# Sixteen Strands of Evidence? One Acid, Two Helices: Talking Through a Minibinder for a SpoVG ProteinLet me start with a single residue. On the edge of this target's binding site, in a strand, sits an aspartate that three consecutive binder residues all reached for at once. Most of its neighbors are either greasy or positively charged, so an acid stands out here.

The target is a SpoVG family protein from an Elusimicrobiota bacterium, and the binder is a minibinder of 79 residues. Everything below, the structures as well as the shifts in binding, was computed by a model; none of it was measured at the bench.

Target sequence: MERQKDMLGLETKVRVLREPMAFGSAHLLGFAELVIGGAFVIRDIRILKVGKDGGEAVFVAFPSRRWNGKGEEKKFYDVAFPITAESYRLATASILKAFEEAGAKA

Starting binder sequence: NSGGLSEEDIAEMIKSQVKAAMLFIEYSELTKNASADELEILAADLAKKIRKRKGAGLSTLRAIFNEILELIEERRAAQ

Predicted structure:
């Protein structure tokens, strides 16, 4: 059965850290790269483990950089990310699926 | 001064991303049984947080905000 390509043509590559890095109660689990339409790549996407009531969740964080403008220190802005609800769902689902597959390969 | 991220910058960025993730999860749970009117209140509340945010993860908050806007339309259309 052939599935019609989604409008984004997403491909994901994940790097799982051998040892999660702690940042307070959260952990960095790995990184992802997201290829869009075979033509653009978003790099430095972080895969985080965050705590919540009753357990933990794995979450996708898109790349950010420090603001170097006048007067505002410690300000960050996201530099590359999906801008619609549908694209956000598709991108994060693709990344989390690839992350789960990479972890299951152990 | 090169504009690279120090270890302290990376930690601050990740902590901010974690806070945004927690808000996303919280709002996602609140939307499950919310009426269209309740969703509008949630959207207005979230819009205030978005306007005030100075850290990493603004795109995460915008994503759940956009999802709420879609849900409002769906639930009003469903009567």
């Amino acid at each position: 059965m052939e599935r019609q390509k989604d409008m984004l043509g997403l491909e994901t590559k994940v790097r799982v850290l051998r040892e999660p890095m702690a940042f307070g109660s959260a952990h960095l689990l790995g990184f992802a790269e997201l290829v869009i339409g075979g033509a653009f790549v978003i790099r430095d996407i972080r895969i985080l483990k965050v705590g919540k009531d009753g357990g933990e969740a794995v979450f996708v964080a898109f790349p950010s950089r420090r603001w170097n403008g006048k007067g505002e220190e410690k300000k960050f802005y996201d530099v590359a990310f999906p801008i619609t609800a549908e694209s956000y769902r598709l991108a994060t689902a693709s990344i989390l699926k690839a992350f789960e597959e990479a972890g299951a390969k152990a | 001064n090169s504009g690279g991220l120090s270890e302290e910058d990376i930690a601050e960025m990740i902590k901010s991303q974690v806070k945004a993730a927690m808000l996303f999860i919280e709002y996602s749970e609140l939307t499950k049984n919310a009426s269209a009117d309740e969703l509008e209140i949630l959207a207005a509340d979230l819009a205030k947080k978005i306007r005030k945010r100075k850290g990493a993860g603004l795109s995460t908050l915008r994503a759940i905000f956009n999802e709420i806007l879609e849900l409002i339309e769906e639930r009003r259309a469903a009567q």

That aspartate is the target's Asp78. In the starting design, the backbones of binder residues Gly57, Leu58 and Ser59 all hydrogen-bonded to it, and the Ser59 side chain added another hydrogen bond. The binder's first helix lay over a nonpolar surface that included the target's Phe23, Val50 and Phe59. At its near end, binder Asp9 formed a salt bridge with target Arg66. On the third helix, binder Glu70 paired with target Arg89. This design was our first baseline.

## Round 1: N1S/S2F

The interaction made by the N1S/S2F variant was predicted to keep the strength of the baseline. Both residues sat in the loop before the first helix, and neither had a steady contact with the target. Ser1 still had none. Phe2 now packed against the target's Phe31, as one might expect of two aromatic side chains. The contacts don't explain why this extra packing brought no predicted gain. The baseline stayed as it was.

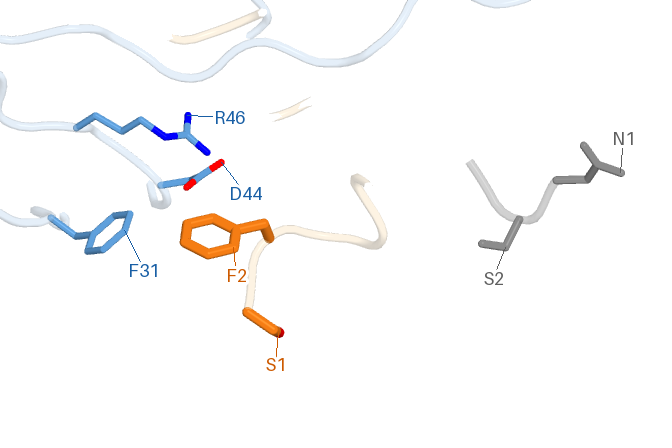
Close-up of S2F and N1S, with the old side chains gray, the new ones orange and the target's Phe31, Asp44 and Arg46 blue; the old binder is laid onto the new pose. These views use one predicted model apiece and draw its polar contacts as dashes; the description keeps to bonds found in a majority of the models.

## Round 2: D9W/A21L/T60W/E67N

D9W/A21L/T60W/E67N was likely a setback, and a large one. On the first helix, Trp9 still packed on the target's Arg66, but the salt bridge was gone. Leu21 kept the old contact with Phe59 and added Val50. On the third helix, Trp60 left Phe59 for Val60, Ala61 and Tyr88, with side-chain hydrogen bonds to Tyr88 and to the backbone of Val60. Asn67 hydrogen-bonded to Arg89. Elsewhere, binder Gln17 lost its packing on Ala61, and Val18 lost Ala26.

So there were plenty of new contacts, and still a much weaker prediction. One plausible reason is the loss of Asp9's negative charge opposite Arg66, though four mutations came together and none can be singled out. The baseline was unchanged.

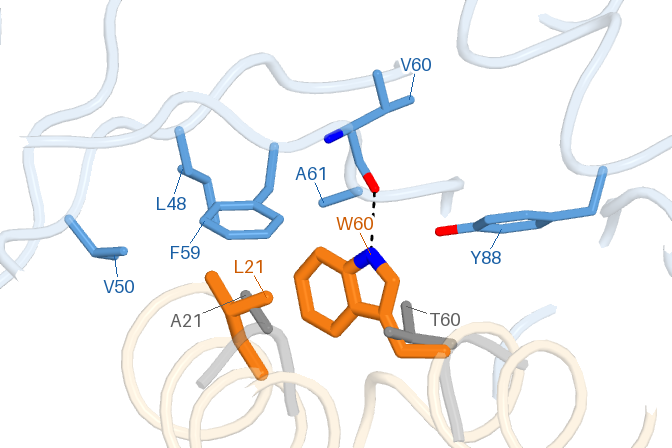
Close-up of T60W and A21L, with the target's Leu48, Val50, Phe59, Val60, Ala61 and Tyr88.

## Round 3: L58E/A63L

Variant L58E/A63L, scored against the target: no change in affinity was predicted. Both positions are on the third helix. Glu58 kept the backbone hydrogen bond to Asp78, and its new acidic side chain formed a salt bridge with the target's Lys74. Leu63, larger than alanine, packed on Ile83 and Thr84 as well as Tyr88.

Elsewhere, binder Glu12 gained a salt bridge with Lys75, Lys54 packed on Lys74, and Thr60 packed on Tyr88. Against that, Glu70 lost its salt bridge with Arg89. The gains and the loss may have offset each other. The baseline was not replaced.

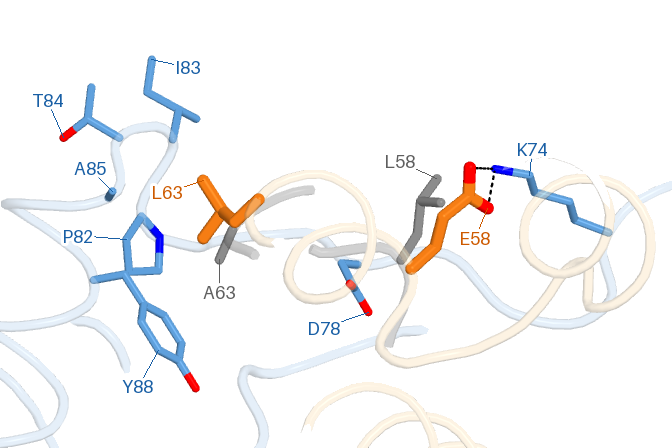
Close-up of A63L and L58E, with the target's Lys74, Asp78, Pro82, Ile83, Thr84, Ala85 and Tyr88.

## Round 4: A21G/S28D

The predicted consequence of A21G/S28D was preserved binding. Position 21 faces the target's Phe59 from the first helix, and with only a hydrogen for a side chain, Gly21 hardly made contact there. Further along the helix, Ser28 had touched nothing steadily; Asp28 formed a salt bridge with Arg89, opposite charges meeting.

Around them, Ile14 picked up Leu48, Val18 traded Ala26 for Phe59, Phe24 let go of Phe59, and Thr60 swapped its packing on Phe59 for a hydrogen bond to Tyr88. A new ionic contact may have made up for thinner packing. The baseline carried on unchanged.

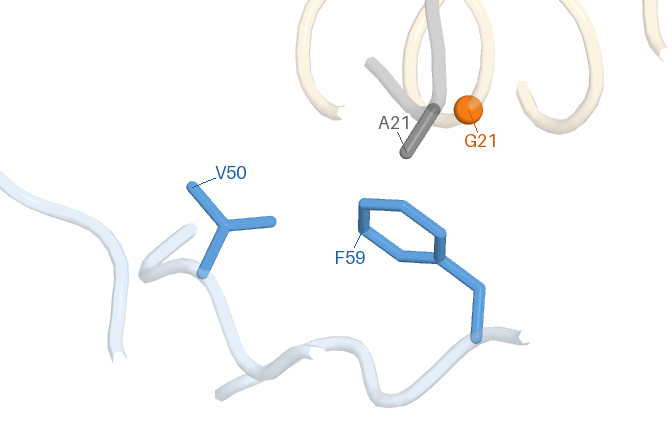
Close-up of A21G, with the target's Val50 and Phe59.

## Round 5: E12K/Q17F/K54S/A56G

Summary line for E12K/Q17F/K54S/A56G and binding to the target: the predicted direction was downward, and steeply. On the first helix, Glu12 had packed on the target's Lys74 and Phe76; Lys12 kept only Phe76. Gln17 had packed on Ala61 and hydrogen-bonded to the backbone of Phe62. Phe17 gave up that hydrogen bond and packed on Leu48, Phe59 and Ala61 instead.

In the loop before the third helix, Ser54 packed on Lys75, and Gly56 exchanged packing on Phe76 for a backbone-to-backbone hydrogen bond with it. The whole pose shifted, and Ile14, Val18 and Phe24 each lost a contact. A likely contributor is charge: E12K put a positive side chain near Lys74 and Lys75. The baseline stood.

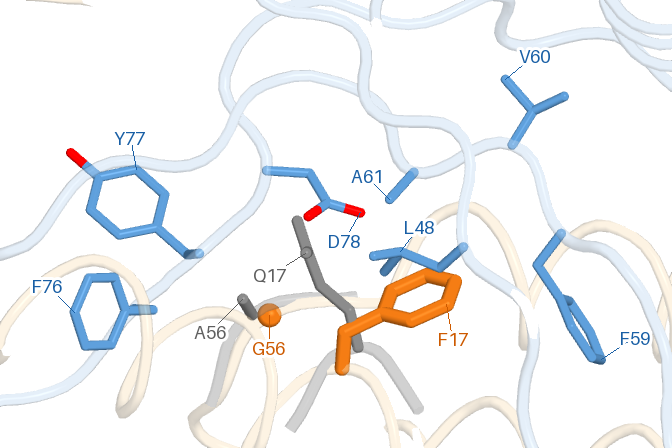
Close-up of Q17F and A56G, with the target's Leu48, Phe59, Val60, Ala61, Phe76, Tyr77 and Asp78.

## Round 6: D9N/I14R/A21T/S59D

The interaction made by the D9N/I14R/A21T/S59D variant was expected to lose strength against the baseline by a wide margin. The model could not settle on a trustworthy placement, so there are no new contacts to read, only the old ones to consider.

Asp9 had held Arg66 through a salt bridge. Ile14 had packed on Phe23 and Arg46, Ala21 on Phe59. Ser59 had hydrogen-bonded to Asp78 and packed on Phe81. Charge offers the simplest inference: Arg14 would have faced Arg46, Asp59 would have faced Asp78, and Asn9 no longer had a charge to offer Arg66. Which mattered most can't be told. The baseline was kept.

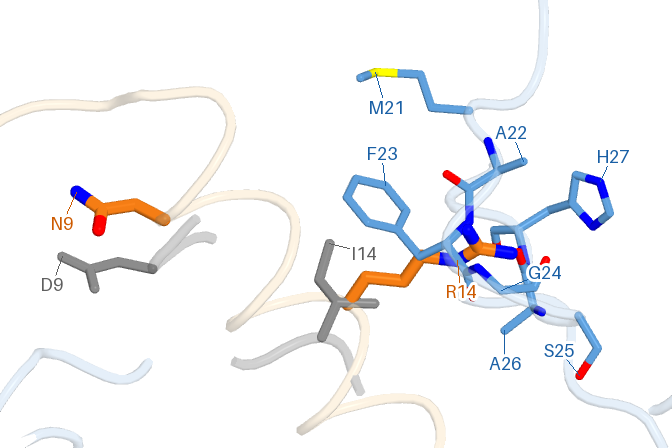
Close-up of I14R and D9N, with the target's Met21, Ala22, Phe23, Gly24, Ser25, Ala26 and His27; the variant is laid onto the earlier design's pose.

## Round 7: K54R/A56P

K54R/A56P was likely a setback, again a large one. Both mutations fell in the loop leading into the third helix. Arg54 kept the positive charge of lysine but made no steady contact, where Lys54 had only grazed Lys75 and Phe76. Pro56 still packed on Phe76 and added Ser64.

Nearby, Asp9 packed on Phe76, and Gly55 formed a backbone-to-backbone hydrogen bond with it. On paper that is a slightly richer interface, so the contacts don't account for the predicted drop. The baseline remained.

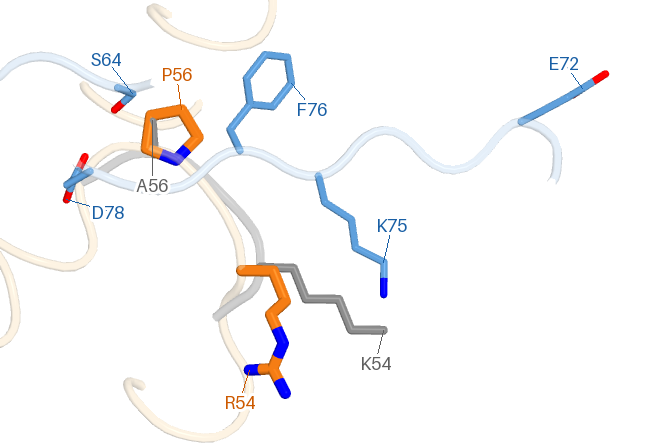
Close-up of A56P and K54R, with the target's Ser64, Glu72, Lys75, Phe76 and Asp78.

## Round 8: I14V/Q17S

Variant I14V/Q17S, scored against the target: a clear gain in affinity was predicted. Both positions sit mid-interface on the first helix, and both side chains became smaller. Val14 stayed on Phe23 and moved from Arg46 to Leu48. Ser17 still packed on Ala61 but gave up the hydrogen bond to the backbone of Phe62.

The pose shifted with them. Val18 exchanged Ala26 for Leu48 and Phe59, and Met22 came to pack on Phe59. Phe24 lost Phe59, and Ala56 loosened its hold on Phe76. Perhaps the smaller side chains let the helix settle better on this nonpolar surface; the pair can't be split. I14V and Q17S were carried forward as the new baseline.

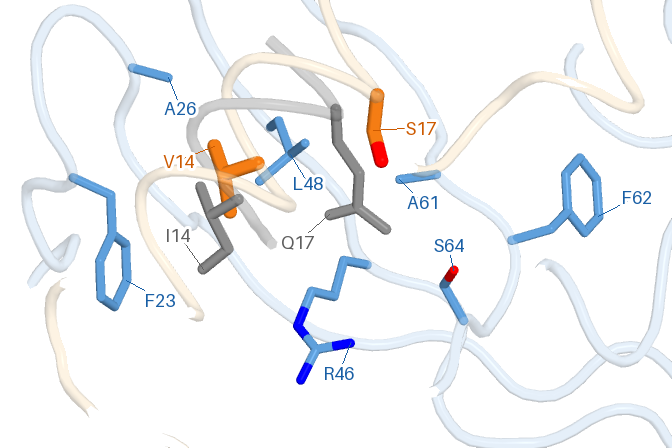
Close-up of I14V and Q17S, with the target's Phe23, Ala26, Arg46, Leu48, Ala61, Phe62 and Ser64.

## Round 9: M13L/A56H

The predicted consequence of M13L/A56H was much weakened binding. In the new baseline, Met13 on the first helix packed on the target's Arg46, Ser64 and Phe76. Ala56, in the loop, lightly touched Ser64, Phe76 and Asp78.

No reliable pose came back, so what Leu13 and His56 would have touched is unknown. Leucine is nonpolar, like methionine, while histidine is far bulkier and more polar than alanine. That makes A56H the more drastic swap, but nothing here separates the two. The baseline held.

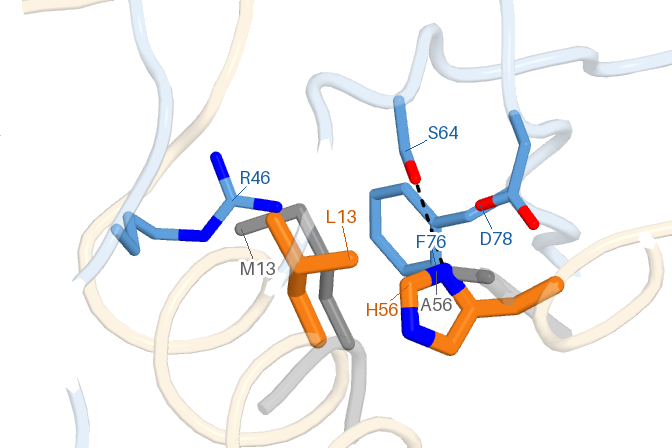
Close-up of M13L and A56H, with the target's Arg46, Ser64, Phe76 and Asp78.

## Round 10: D9G/S17A/G55F/E67D

Summary line for D9G/S17A/G55F/E67D and binding to the target: the predicted direction was sharply downward. Asp9 had its salt bridge with Arg66, and Ser17 packed on Ala61. Gly55 only brushed Phe76. Glu67, on the third helix, now packed on Ala85 and formed a salt bridge with Arg89.

The model gave no dependable pose for the variant. Gly9 has no charge to set against Arg66, which is a fair suspect and agrees with the earlier rounds at that position. Asp67 kept its charge on a shorter side chain. With four mutations at once, the blame stays shared, and the baseline stayed put.

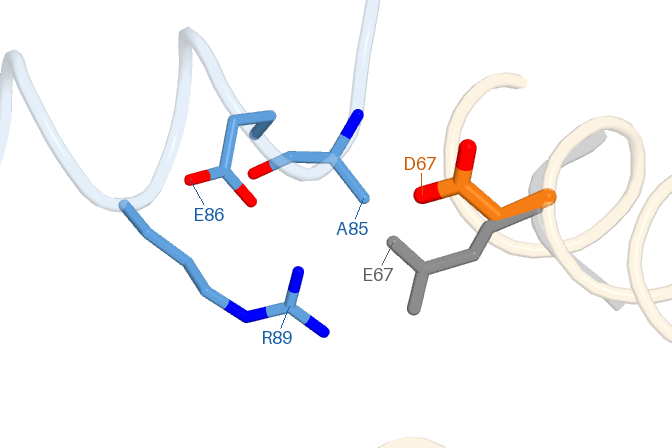
Close-up of E67D, with the target's Ala85, Glu86 and Arg89; the variant is laid onto the earlier design's pose.

## Round 11: S2T/G57P

The interaction made by the S2T/G57P variant was predicted to lose much of its strength against the baseline. Ser2 had no steady contact to lose. Gly57 did: its backbone hydrogen-bonded to Asp78, the acid we began with.

The new pose was too uncertain to read. Still, proline's backbone is less able to hydrogen-bond than glycine's, so G57P may well have cost that link. The baseline did not move.

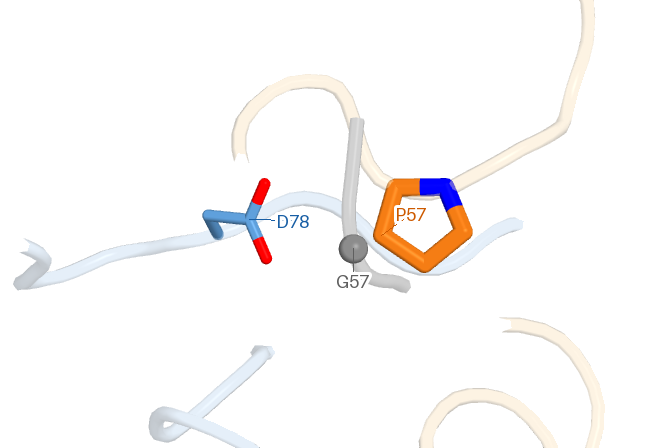
Close-up of G57P, with the target's Asp78.

## Round 12: G4M/L5M/M13R/V14M

G4M/L5M/M13R/V14M was likely a setback, and a severe one. In the loop before the first helix, the Gly4 backbone had hydrogen-bonded to Arg66, and Leu5 had packed on the same residue. Met13 had covered Arg46, Ser64 and Phe76, and Val14 had packed on Phe23 and Leu48.

Once more there was no pose to trust. M13R would have placed a positive charge near Arg46, an unfavorable pairing that may have contributed. The baseline was untouched.

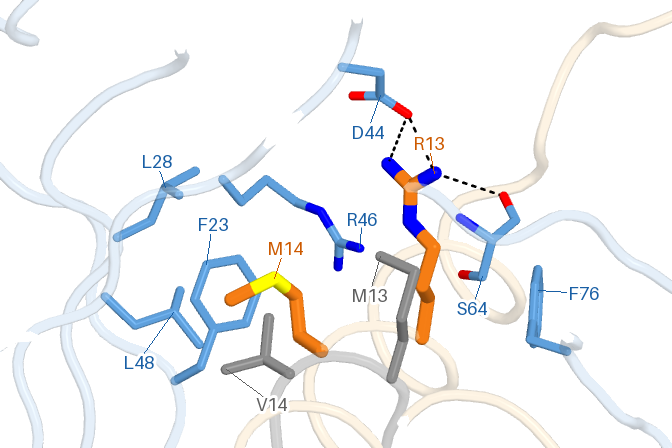
Close-up of M13R and V14M, with the target's Phe23, Leu28, Asp44, Arg46, Leu48, Ser64 and Phe76.

## Round 13: F24I/A63L

Variant F24I/A63L, scored against the target: a large loss in affinity was predicted. Phe24, toward the far end of the first helix, had packed on Ala85, Tyr88 and Arg89. Ala63, on the third helix, had packed on Thr84.

No firm pose emerged. Leu63 had appeared before, beside L58E, with no predicted cost. That tilts suspicion toward F24I, which removed an aromatic ring, but the baseline was different then, so it's only a lean. The baseline continued.

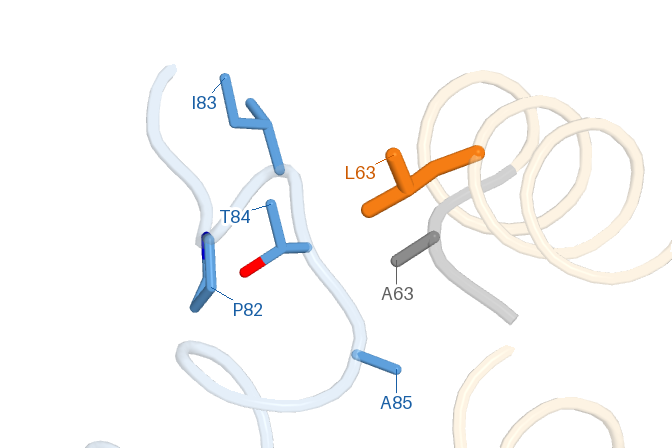
Close-up of A63L, with the target's Pro82, Ile83, Thr84 and Ala85.

## Round 14: V14W/M22W/F24Q/L58W

The predicted consequence of V14W/M22W/F24Q/L58W was badly weakened binding. Val14 had packed on Phe23 and Leu48, Met22 on Phe59, and Phe24 on Ala85, Tyr88 and Arg89. The Leu58 backbone had hydrogen-bonded to Asp78.

The model offered no pose worth interpreting. Tryptophan is far larger than valine, so crowding at position 14 is a reasonable guess, but three other changes came with it. The baseline stayed.

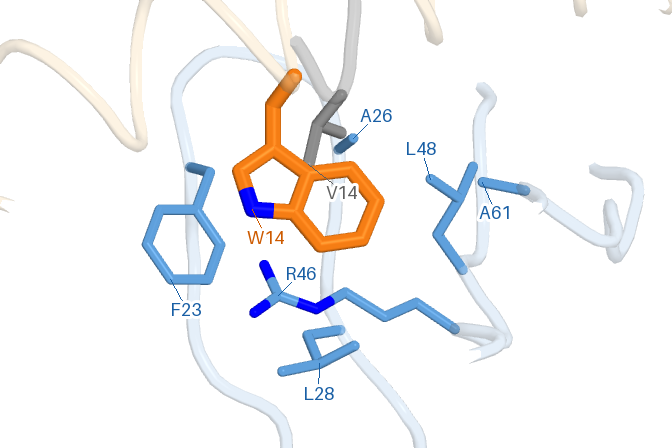
Close-up of V14W, with the target's Phe23, Ala26, Leu28, Arg46, Leu48 and Ala61.

## Round 15: S2F/G4D/I10Q/I25D

Summary line for S2F/G4D/I10Q/I25D and binding to the target: the predicted direction was clearly upward. Phe2 is a familiar mutation. In the first round it had reached only Phe31; here it packed on Phe23, Leu28, Phe31 and Arg46, and its backbone hydrogen-bonded to Asp44.

The rest was mixed. Asp4 made no steady contact, so the Gly4 backbone's hydrogen bond to Arg66 was lost. Gln10 still packed on Phe23, and Asp25 barely reached Phe59. Asp9 added packing on Arg66, and Ser17 exchanged Ala61 for a hydrogen bond to Arg46. Ala11 lost Phe23, and Val18 lost Phe59.

An aromatic side chain among nonpolar neighbors is the likeliest source of the gain, though the four were never separated. All four joined I14V and Q17S in the new baseline.

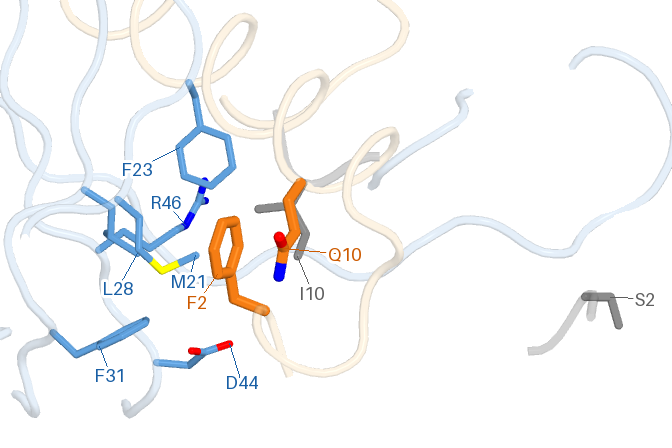
Close-up of S2F and I10Q, with the target's Met21, Phe23, Leu28, Phe31, Asp44 and Arg46; the old binder is laid onto the new pose.

## Round 16: Q10N/E12Q/F24L/D25A

The interaction made by the Q10N/E12Q/F24L/D25A variant was predicted to lose a great deal of strength against the baseline. Gln10 had packed on Phe23. Glu12 had packed on Lys75 and Phe76 and formed a salt bridge with Lys75. Phe24 had packed on Ala85, Tyr88 and Arg89, and Asp25 had barely touched Phe59.

The model found no convincing pose. Gln12 is uncharged, so losing the attraction to Lys75 is a sensible partial explanation. The baseline was retained.

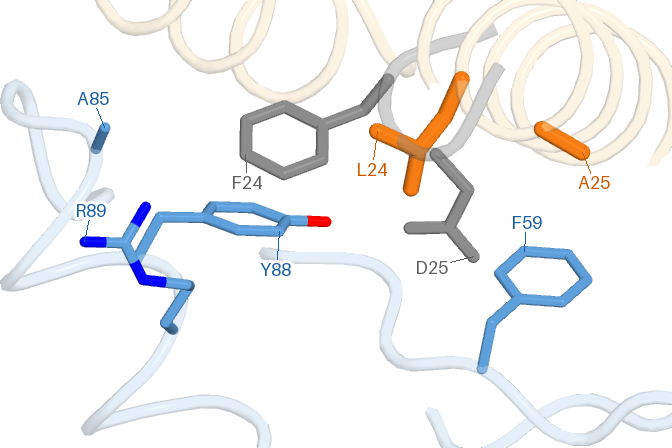
Close-up of F24L and D25A, with the target's Phe59, Ala85, Tyr88 and Arg89.

## The best design

The best design was therefore the baseline set by S2F/G4D/I10Q/I25D, which also carried I14V and Q17S. It was predicted to bind far more strongly than the start, with a confidently modelled interface.

Best binder sequence: NFGDLSEEDQAEMVKSSVKAAMLFDEYSELTKNASADELEILAADLAKKIRKRKGAGLSTLRAIFNEILELIEERRAAQ

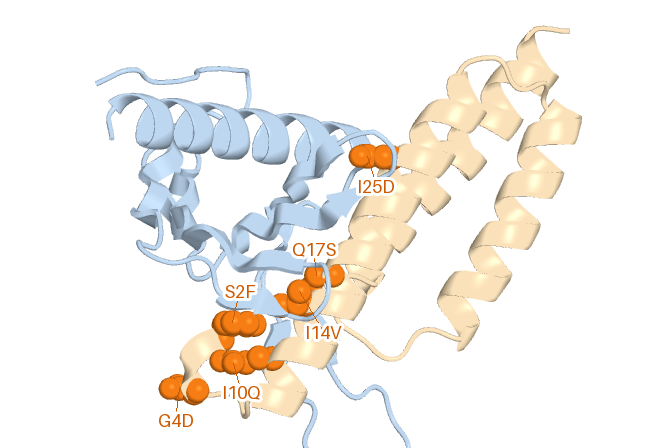
The whole final complex, with the target pale blue, the binder pale orange and the side chains that differ from the start shown as orange spheres.

## What this target wants from a binder

The predictions favored acids opposite the target's positive residues. Asp9 faced Arg66 and Lys75, Glu12 faced Lys75, and Glu67 faced Arg89. Every set that replaced one of them was predicted to fall far, even when E67D kept the charge. Those mutations always had company, so each position's own share is unknown.

Along the first helix, they favored nonpolar side chains of modest size. Val14 met Phe23 and Leu48; arginine, methionine and tryptophan there all belonged to losing sets. Met13 covered Arg46, Ser64 and Phe76, and neither leucine nor arginine replaced it successfully. Ser17 did well beside Val14, while Phe17 and Ala17 came in losing sets.

Two positions seemed to call for an aromatic ring. Phe24 packed on Ala85, Tyr88 and Arg89, and isoleucine, glutamine and leucine each appeared in a predicted loss. Phe2 suited the patch around Phe23, Leu28 and Phe31, but its gain came only in the later background, with other mutations.

For Asp78, the predictions favored keeping Gly57 and Ser59, and avoiding proline at 57 or another acid at 59. Ala56 is best left alone too: glycine, proline and histidine all came in losing sets. Positions 21 and 28 looked more forgiving, since A21G/S28D cost nothing in the model.

What to avoid, then, is positive charge near Arg46, Lys74 and Lys75, and bulk pushed into the middle of the first helix. And a longer list of contacts was no guarantee: some variants gained several and were still predicted to bind much more weakly.